# Design review: an antibody Fv against a Bacillales DUF2294 protein

The target is a DUF2294 domain-containing protein from Bacillales.

Target sequence: MDIIENQTETKKLLAHLYNDISIDLFGGGTTLLKVSFLESESLITMQARHKKAPRSNALEEAAPELKQQVDFRLSQLYKQRMKQRLEEDFHWEIESLFRDYDGPTQTAFTNIKLR

Starting Fv: VH: EVQLVESGGGLVQPGGSLRLSCAASGFTFSDLIMNWVRQAPGKGLEWVGEINRSDFGGTTHYAESVKGRFTISRDDSKNSLYLQMNSLKTEDTAVYYCARLDFPSYRERRLRNDKDPWGQGTTVTVSS VL: DIVMTQTPLSLSVTPGQPASISCKSSQSFPEDQPLSQINWVLQKPGQSPQRLIYEADSRDSGVPDRFSGSGSGTDFTLKISRVEAEDVGVYYCMQDLETPTFGQGTKLEIK

Predicted complex (target, then binder):
């Protein structure tokens, strides 16, 4: 199925999938979630805001480098699960998937490049 | 088939107490945030409170009009939601509904099985 | 709490004609949210409430396509392209961005 055939429905499915994975990994969903298609680039961009976990503030104060390592590892795990679900559920071919999380703004970007 | 069935309504004097129950069937109750909503005679819908999933701490939130008097609890082993109402006032007279108000899960949306159930309601009358 | 203000509070419509119900929030909602926390609920006479629209513009299962939701920011609209007799009842908008709140309701009647 062409991903542009029903953009509104596809955006909602992707947003629900994003939240499913977020709940599973972080114990909560998002407070903001935007999905954009750049069709000429075969690119999907997801911008999300996540509430800080209660322990996150204490870890950031006590061990900021460890906090960075934890955030990086969670982003890698998130990328793996998102890619798996997109390939299995949407039957998409993923060229690359990038994700980063900015703790101070509680914002994550996830960029999905399709083949 | 998904069903929500409220019970426990009745007539009670001001200052009294009453406990409402909501029995759920046809879905995984433990995955849901559950709500109580009420409707006074001839009036609109008013949210009463919510209880989060047990694996998210089972935290509760209440409308200001009932805070401190009402307590929501759940028993996931019985697929049941409860509303304990204490210090009842005449303005608490209403039909009480249990409901799921959140958006559907990914699976529900994917399968187009996204109906949001409401129960039939149970009537509480607070009168001298 | 976010206040949801509906207009009109009562609407009398000839069958086959369109209807439009406005819901205005006291706070701006983020735009371009596929999971918008704006819902529309219908309560038919003598019945329990039932969700009609969720996520601002998603019809619940079994809801006819003559119903559509739209809006952003503070202004949200429910439209019925051709009102039928079965559409009578009270329509509520509801937000779930924070503590859930309902609009006052709009009673739809057939003229």

The site centres on a helical stretch from Glu9 to Phe26, with Arg85, Asp89 and Phe90 alongside, and continues through a loop into the strand from Thr31 to Val35. Binder residues carry H: or L: for the heavy or light chain, and target residues have no prefix. Numbering is sequential along each chain. All structures and outcomes here are predicted rather than measured. Each variant is compared with its parent, the best design up to that point.

## The helical face and its rim

Pairing H:Phe56His in CDR-H2 with L:Pro30Asp in CDR-L1 weakens predicted binding. In the parent, H:Phe56 rests on Ile23 and Gly27, and L:Pro30 grazes Leu32. The variant cannot be placed reliably. Both swaps bring polarity to nonpolar contacts, so either could be responsible.

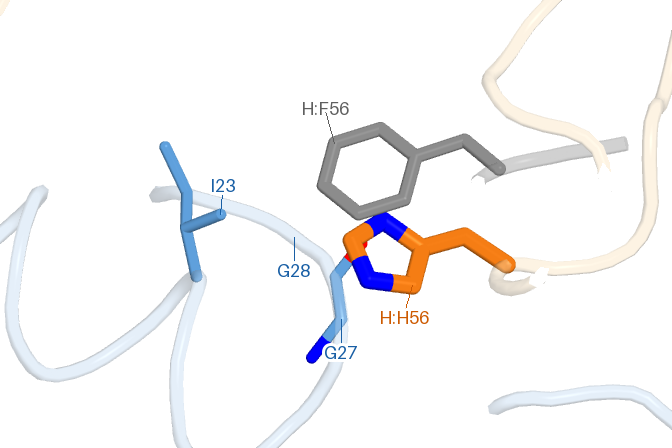
H:Phe56His near Ile23 and Gly27, with the old side chain gray, the new one orange and target residues blue. Dashes in these pictures mark polar contacts in a single prediction; the text follows the consensus of the predictions, so the two can differ.

H:Tyr106Phe, in CDR-H3, leaves predicted binding about the same. The ring still lies against Leu13, His16, Leu17, Asp89 and Phe90. The hydrogen bond to Asp89 goes and a backbone bond to Asp20 appears, so the hydroxyl seems dispensable. The parent keeps tyrosine.

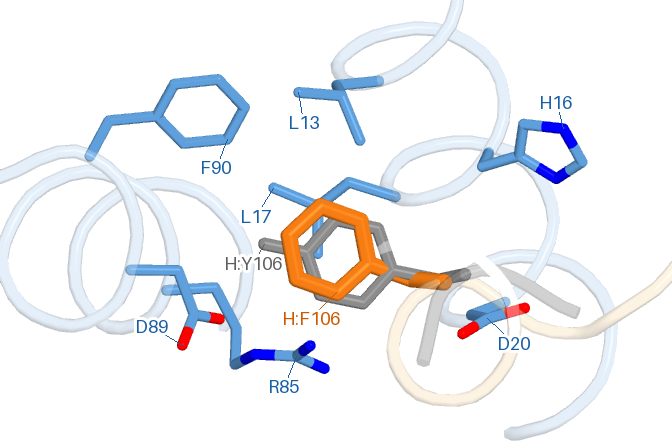
H:Tyr106Phe among Leu13, His16, Leu17, Asp89 and Phe90.

With H:Arg109Asp, also in CDR-H3, predicted binding is far weaker. Arginine forms a salt bridge with Glu9 and lies along Lys12, Leu13 and His16. No dependable pose emerges for aspartate, which is probably too short to cover that surface and may repel Glu9.

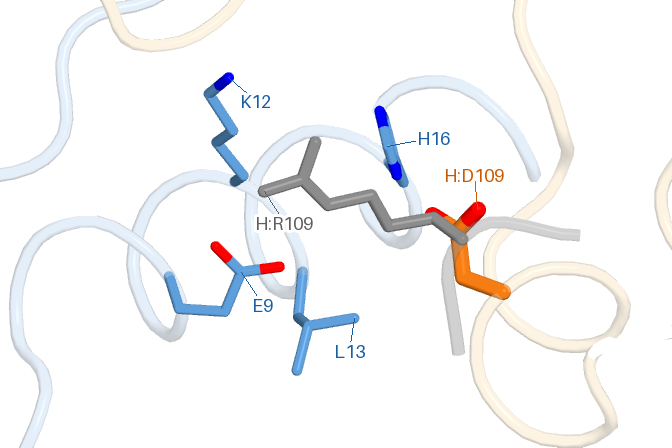
H:Arg109Asp beside Glu9, Lys12, Leu13 and His16.

H:Tyr106Ile makes predicted binding much weaker and leaves the pose uncertain. Since phenylalanine is tolerated, the patch around Leu13, Leu17 and Phe90 appears to need a broad, flat ring that a smaller, branched hydrophobe cannot replace.

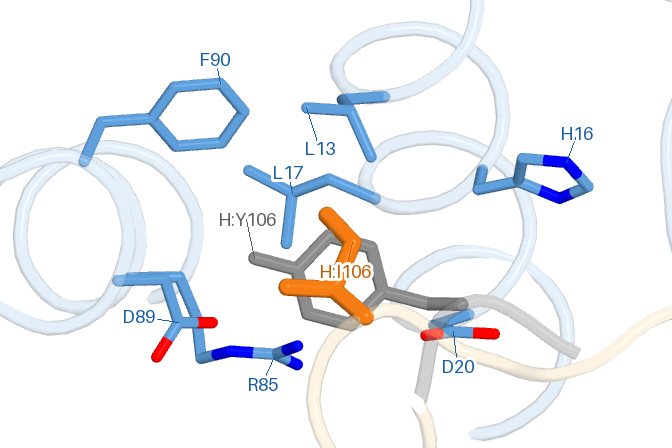
H:Tyr106Ile among Leu13, His16, Leu17, Asp89 and Phe90.

The CDR-L2 swap L:Asp57Lys sharply weakens predicted binding. The parent's aspartate pairs with Lys12, which L:Glu55 and L:Ser58 also engage. The variant has no trustworthy pose, but turning that attraction into repulsion is a likely cause.

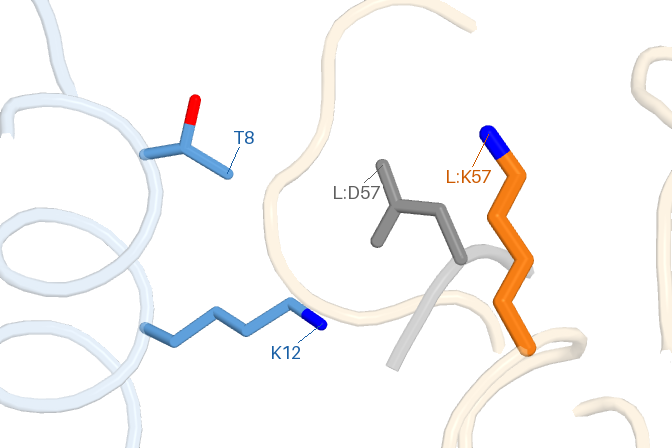
L:Asp57Lys near Thr8 and Lys12.

## CDR-H3 along the helix, and the loops around it

H:Arg109Tyr together with L:Asp32Ser in CDR-L1 gives stronger predicted binding, and both swaps enter the parent. Tyrosine trades the Glu9 salt bridge for a hydrogen bond and still covers Lys12, Leu13 and His16, without holding a positive charge next to Lys12. The light-chain position only brushes the strand, before and after.

Elsewhere, H:Arg112 gains a salt bridge with Glu9, L:Leu97 meets Thr31, and H:Phe56 shifts from Ile23 to Leu25, while L:Gln33 loses its hold on Leu32 and Leu33. Relief of repulsion is a plausible explanation, although this variant cannot separate the two swaps.

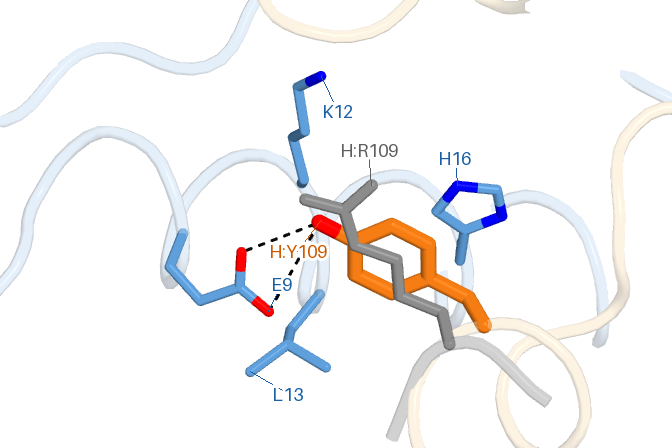
H:Arg109Tyr beside Glu9, Lys12, Leu13 and His16.

After H:Pro104Asn in CDR-H3, predicted binding is far weaker. Proline sits against His16 and hydrogen-bonds to it through the backbone. The variant yields no reliable pose, perhaps because the loop needs proline's rigid ring to present that backbone.

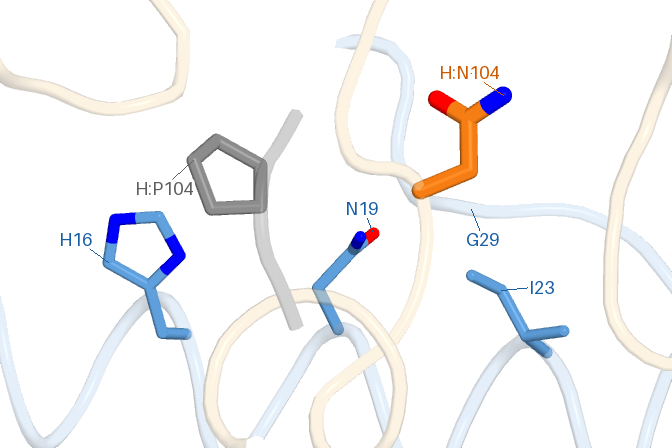
H:Pro104Asn laid onto the parent's pose, near His16, Asn19 and Ile23.

Combining H:Phe56Ser with H:Tyr109Phe weakens predicted binding. Serine makes no lasting contact where H:Phe56 covered Asp24 through Gly27. H:Phe109 stays on Lys12, Leu13 and His16 but, lacking the hydroxyl, loses Glu9. The salt bridge from H:Arg53 to Asp24 also disappears, along with some light-chain packing. Either swap could account for the decline.

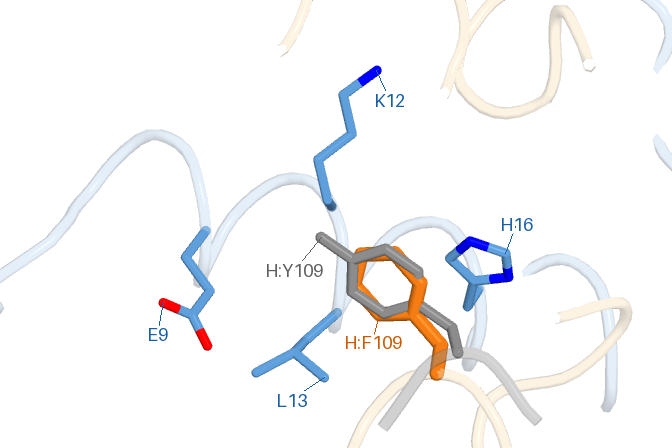
H:Tyr109Phe beside Glu9, Lys12, Leu13 and His16.

## CDR-L1 at the strand

L:Gln33Asp leaves predicted binding essentially unchanged and is not kept. Glutamine only skims the strand in this parent, whereas aspartate touches Leu33 and hydrogen-bonds to its backbone. Meanwhile H:Phe56 gives up Leu25 and Phe26 for Ile23, which may offset any gain.

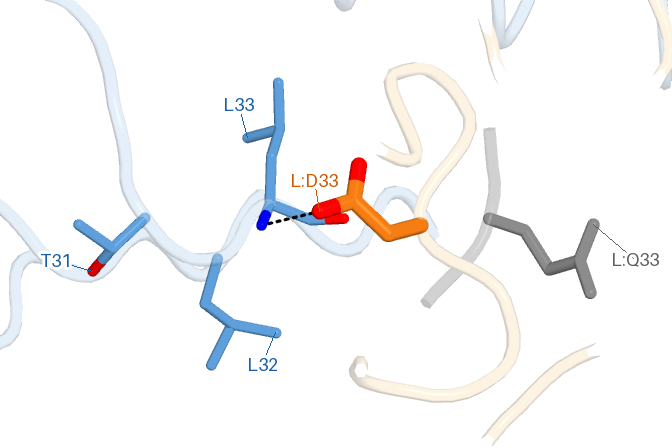
L:Gln33Asp next to Thr31, Leu32 and Leu33.

With L:Glu31Trp, predicted binding again holds level, and the parent stands. Glutamate has no consistent partner, while tryptophan spreads over Leu32, Leu33, Lys34, Gln47 and Ala48. The contacts do not explain why this added surface brings no benefit.

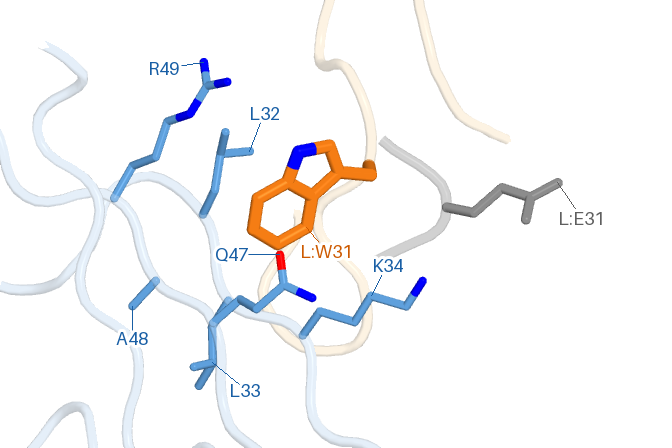
L:Glu31Trp near Leu32, Leu33, Lys34, Gln47 and Ala48.

## CDR-H3 at His16 and Asp20

H:Pro104Gly greatly weakens predicted binding. Glycine keeps neither the packing nor the backbone hydrogen bond with His16. H:Arg53 and H:Phe56 also let go of Asp24, and new contacts elsewhere do not compensate. Glycine offers the same backbone carbonyl, so proline's shape and stiffness are probably what matter.

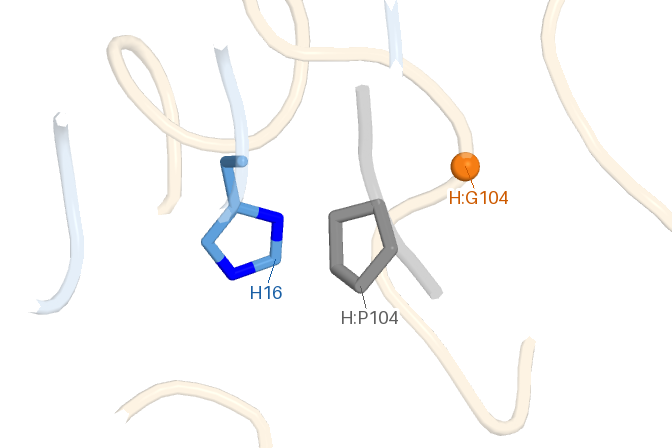
H:Pro104Gly beside His16.

When H:Pro104Leu is joined by H:Arg112Tyr, predicted binding is far weaker and the pose is uncertain. The swaps remove both the proline at His16 and the charge that pairs with Glu9. The result fits the other proline replacements, but the share due to H:Arg112Tyr is unknown.

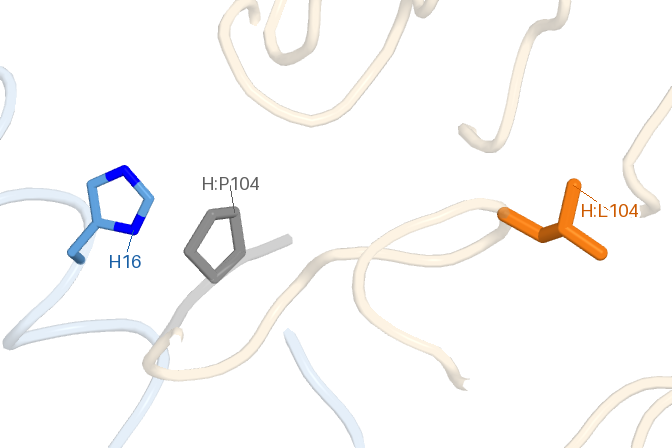
H:Pro104Leu laid onto the parent's pose, beside His16.

H:Ser105Thr strengthens predicted binding and is carried forward. Both residues make only glancing contact with His16 and Asp20, so the contacts do not explain the gain. Threonine's branched side chain may steady the loop between H:Pro104 and H:Tyr106.

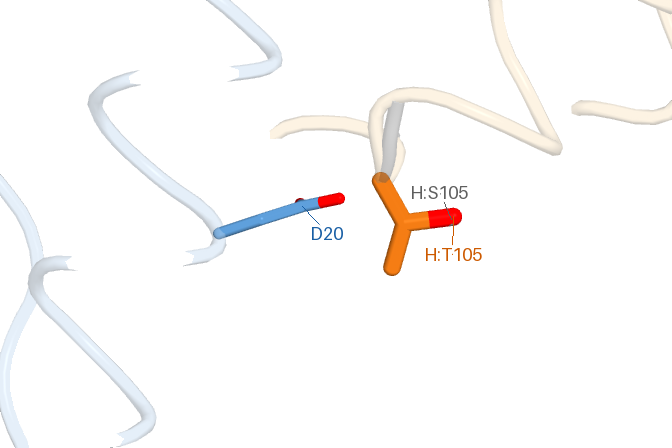
H:Ser105Thr near Asp20.

## The light chain from Thr31 to Lys34

L:Ser32Asp, which restores the starting residue, makes predicted binding stronger and joins the parent. Either side chain only grazes Lys34, though aspartate may attract its charge from a distance. L:Pro34 also gains a backbone hydrogen bond to Lys12. This suggests that H:Arg109Tyr drove the earlier paired improvement.

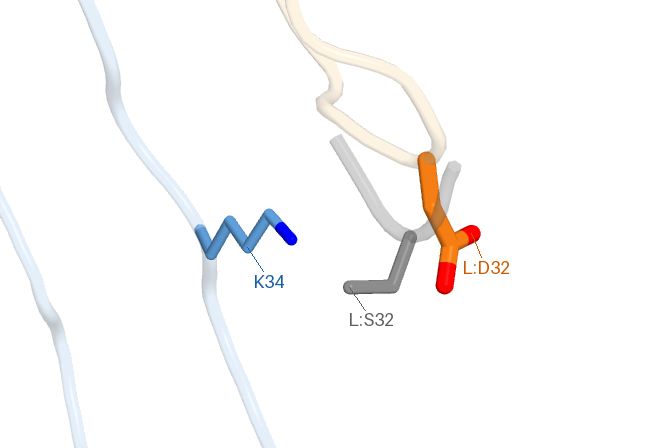
L:Ser32Asp near Lys34.

In CDR-L3, L:Leu97Ile gives weaker predicted binding. Leucine rests on Thr31, which isoleucine scarcely reaches, and the bond from L:Pro34 to Lys12 is lost. Branching closer to the backbone seems to fit less well here.

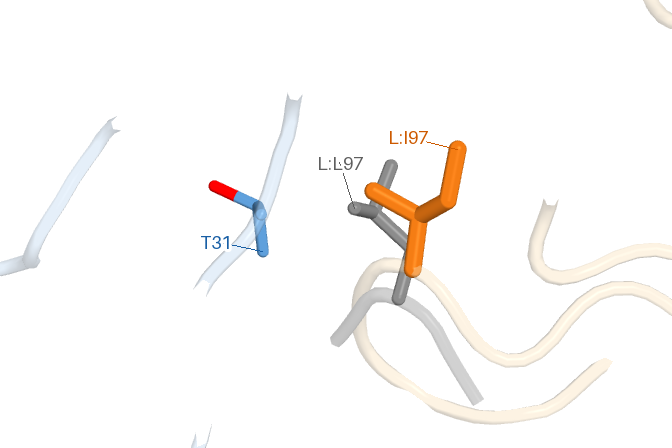
L:Leu97Ile beside Thr31.

Repeated on the current parent, L:Gln33Asp weakens predicted binding. Glutamine now already hydrogen-bonds to the Leu33 backbone, so aspartate merely keeps that bond and adds packing. Other contacts increase too, leaving the decline unexplained, though partly burying a charge could be costly.

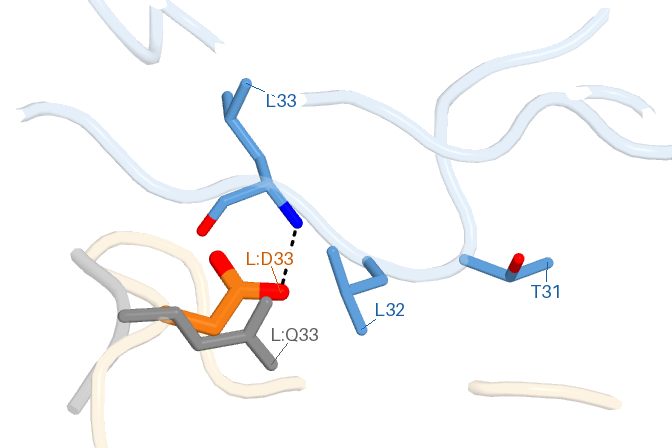
L:Gln33Asp with Thr31, Leu32 and Leu33.

## The patch around Leu17 and Phe90

H:Tyr106Phe, made on this parent, has no appreciable effect on predicted binding and is not adopted. Both rings make the same contacts, and H:Arg110 gains a hydrogen bond to the Asp89 backbone. Again the ring appears to matter more than its hydroxyl.

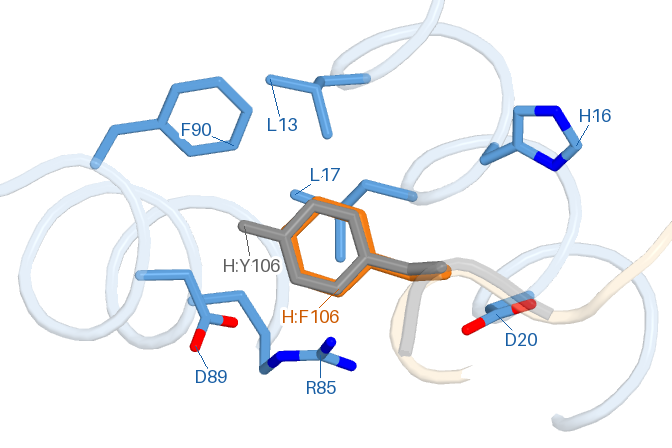
H:Tyr106Phe with Leu13, His16, Leu17, Asp20, Asp89 and Phe90.

## The whole interface

The best design carries H:Ser105Thr and H:Arg109Tyr, with the light chain back at its starting sequence. Its predicted binding is far stronger than the starting design's, and its interface is modelled with confidence.

Best design: VH: EVQLVESGGGLVQPGGSLRLSCAASGFTFSDLIMNWVRQAPGKGLEWVGEINRSDFGGTTHYAESVKGRFTISRDDSKNSLYLQMNSLKTEDTAVYYCARLDFPTYREYRLRNDKDPWGQGTTVTVSS VL: DIVMTQTPLSLSVTPGQPASISCKSSQSFPEDQPLSQINWVLQKPGQSPQRLIYEADSRDSGVPDRFSGSGSGTDFTLKISRVEAEDVGVYYCMQDLETPTFGQGTKLEIK

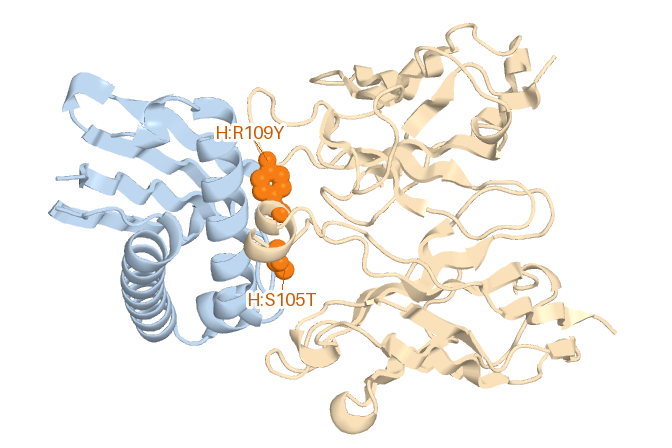
The whole complex, with the target pale blue, the binder pale orange and the side chains from H:Ser105Thr and H:Arg109Tyr as orange spheres.

The predictions favor a CDR-H3 fitted closely to the helix. That means H:Pro104 at His16, H:Thr105 beside it, and tyrosine or phenylalanine at H:106 over Leu13, Leu17 and Phe90. At H:109 they favor tyrosine, which reaches Glu9 while staying neutral beside Lys12.

Around this core, they support keeping acidic CDR-L2 residues near Lys12, along with L:Asp32, L:Gln33 and L:Leu97 at the strand. H:Phe56 and H:Arg112 also look worth retaining, although both were changed only in paired swaps.

The changes to avoid are replacing H:Pro104, or placing isoleucine at H:106, aspartate at H:109 or lysine at L:57. Extra contact with the strand does not by itself strengthen predicted binding.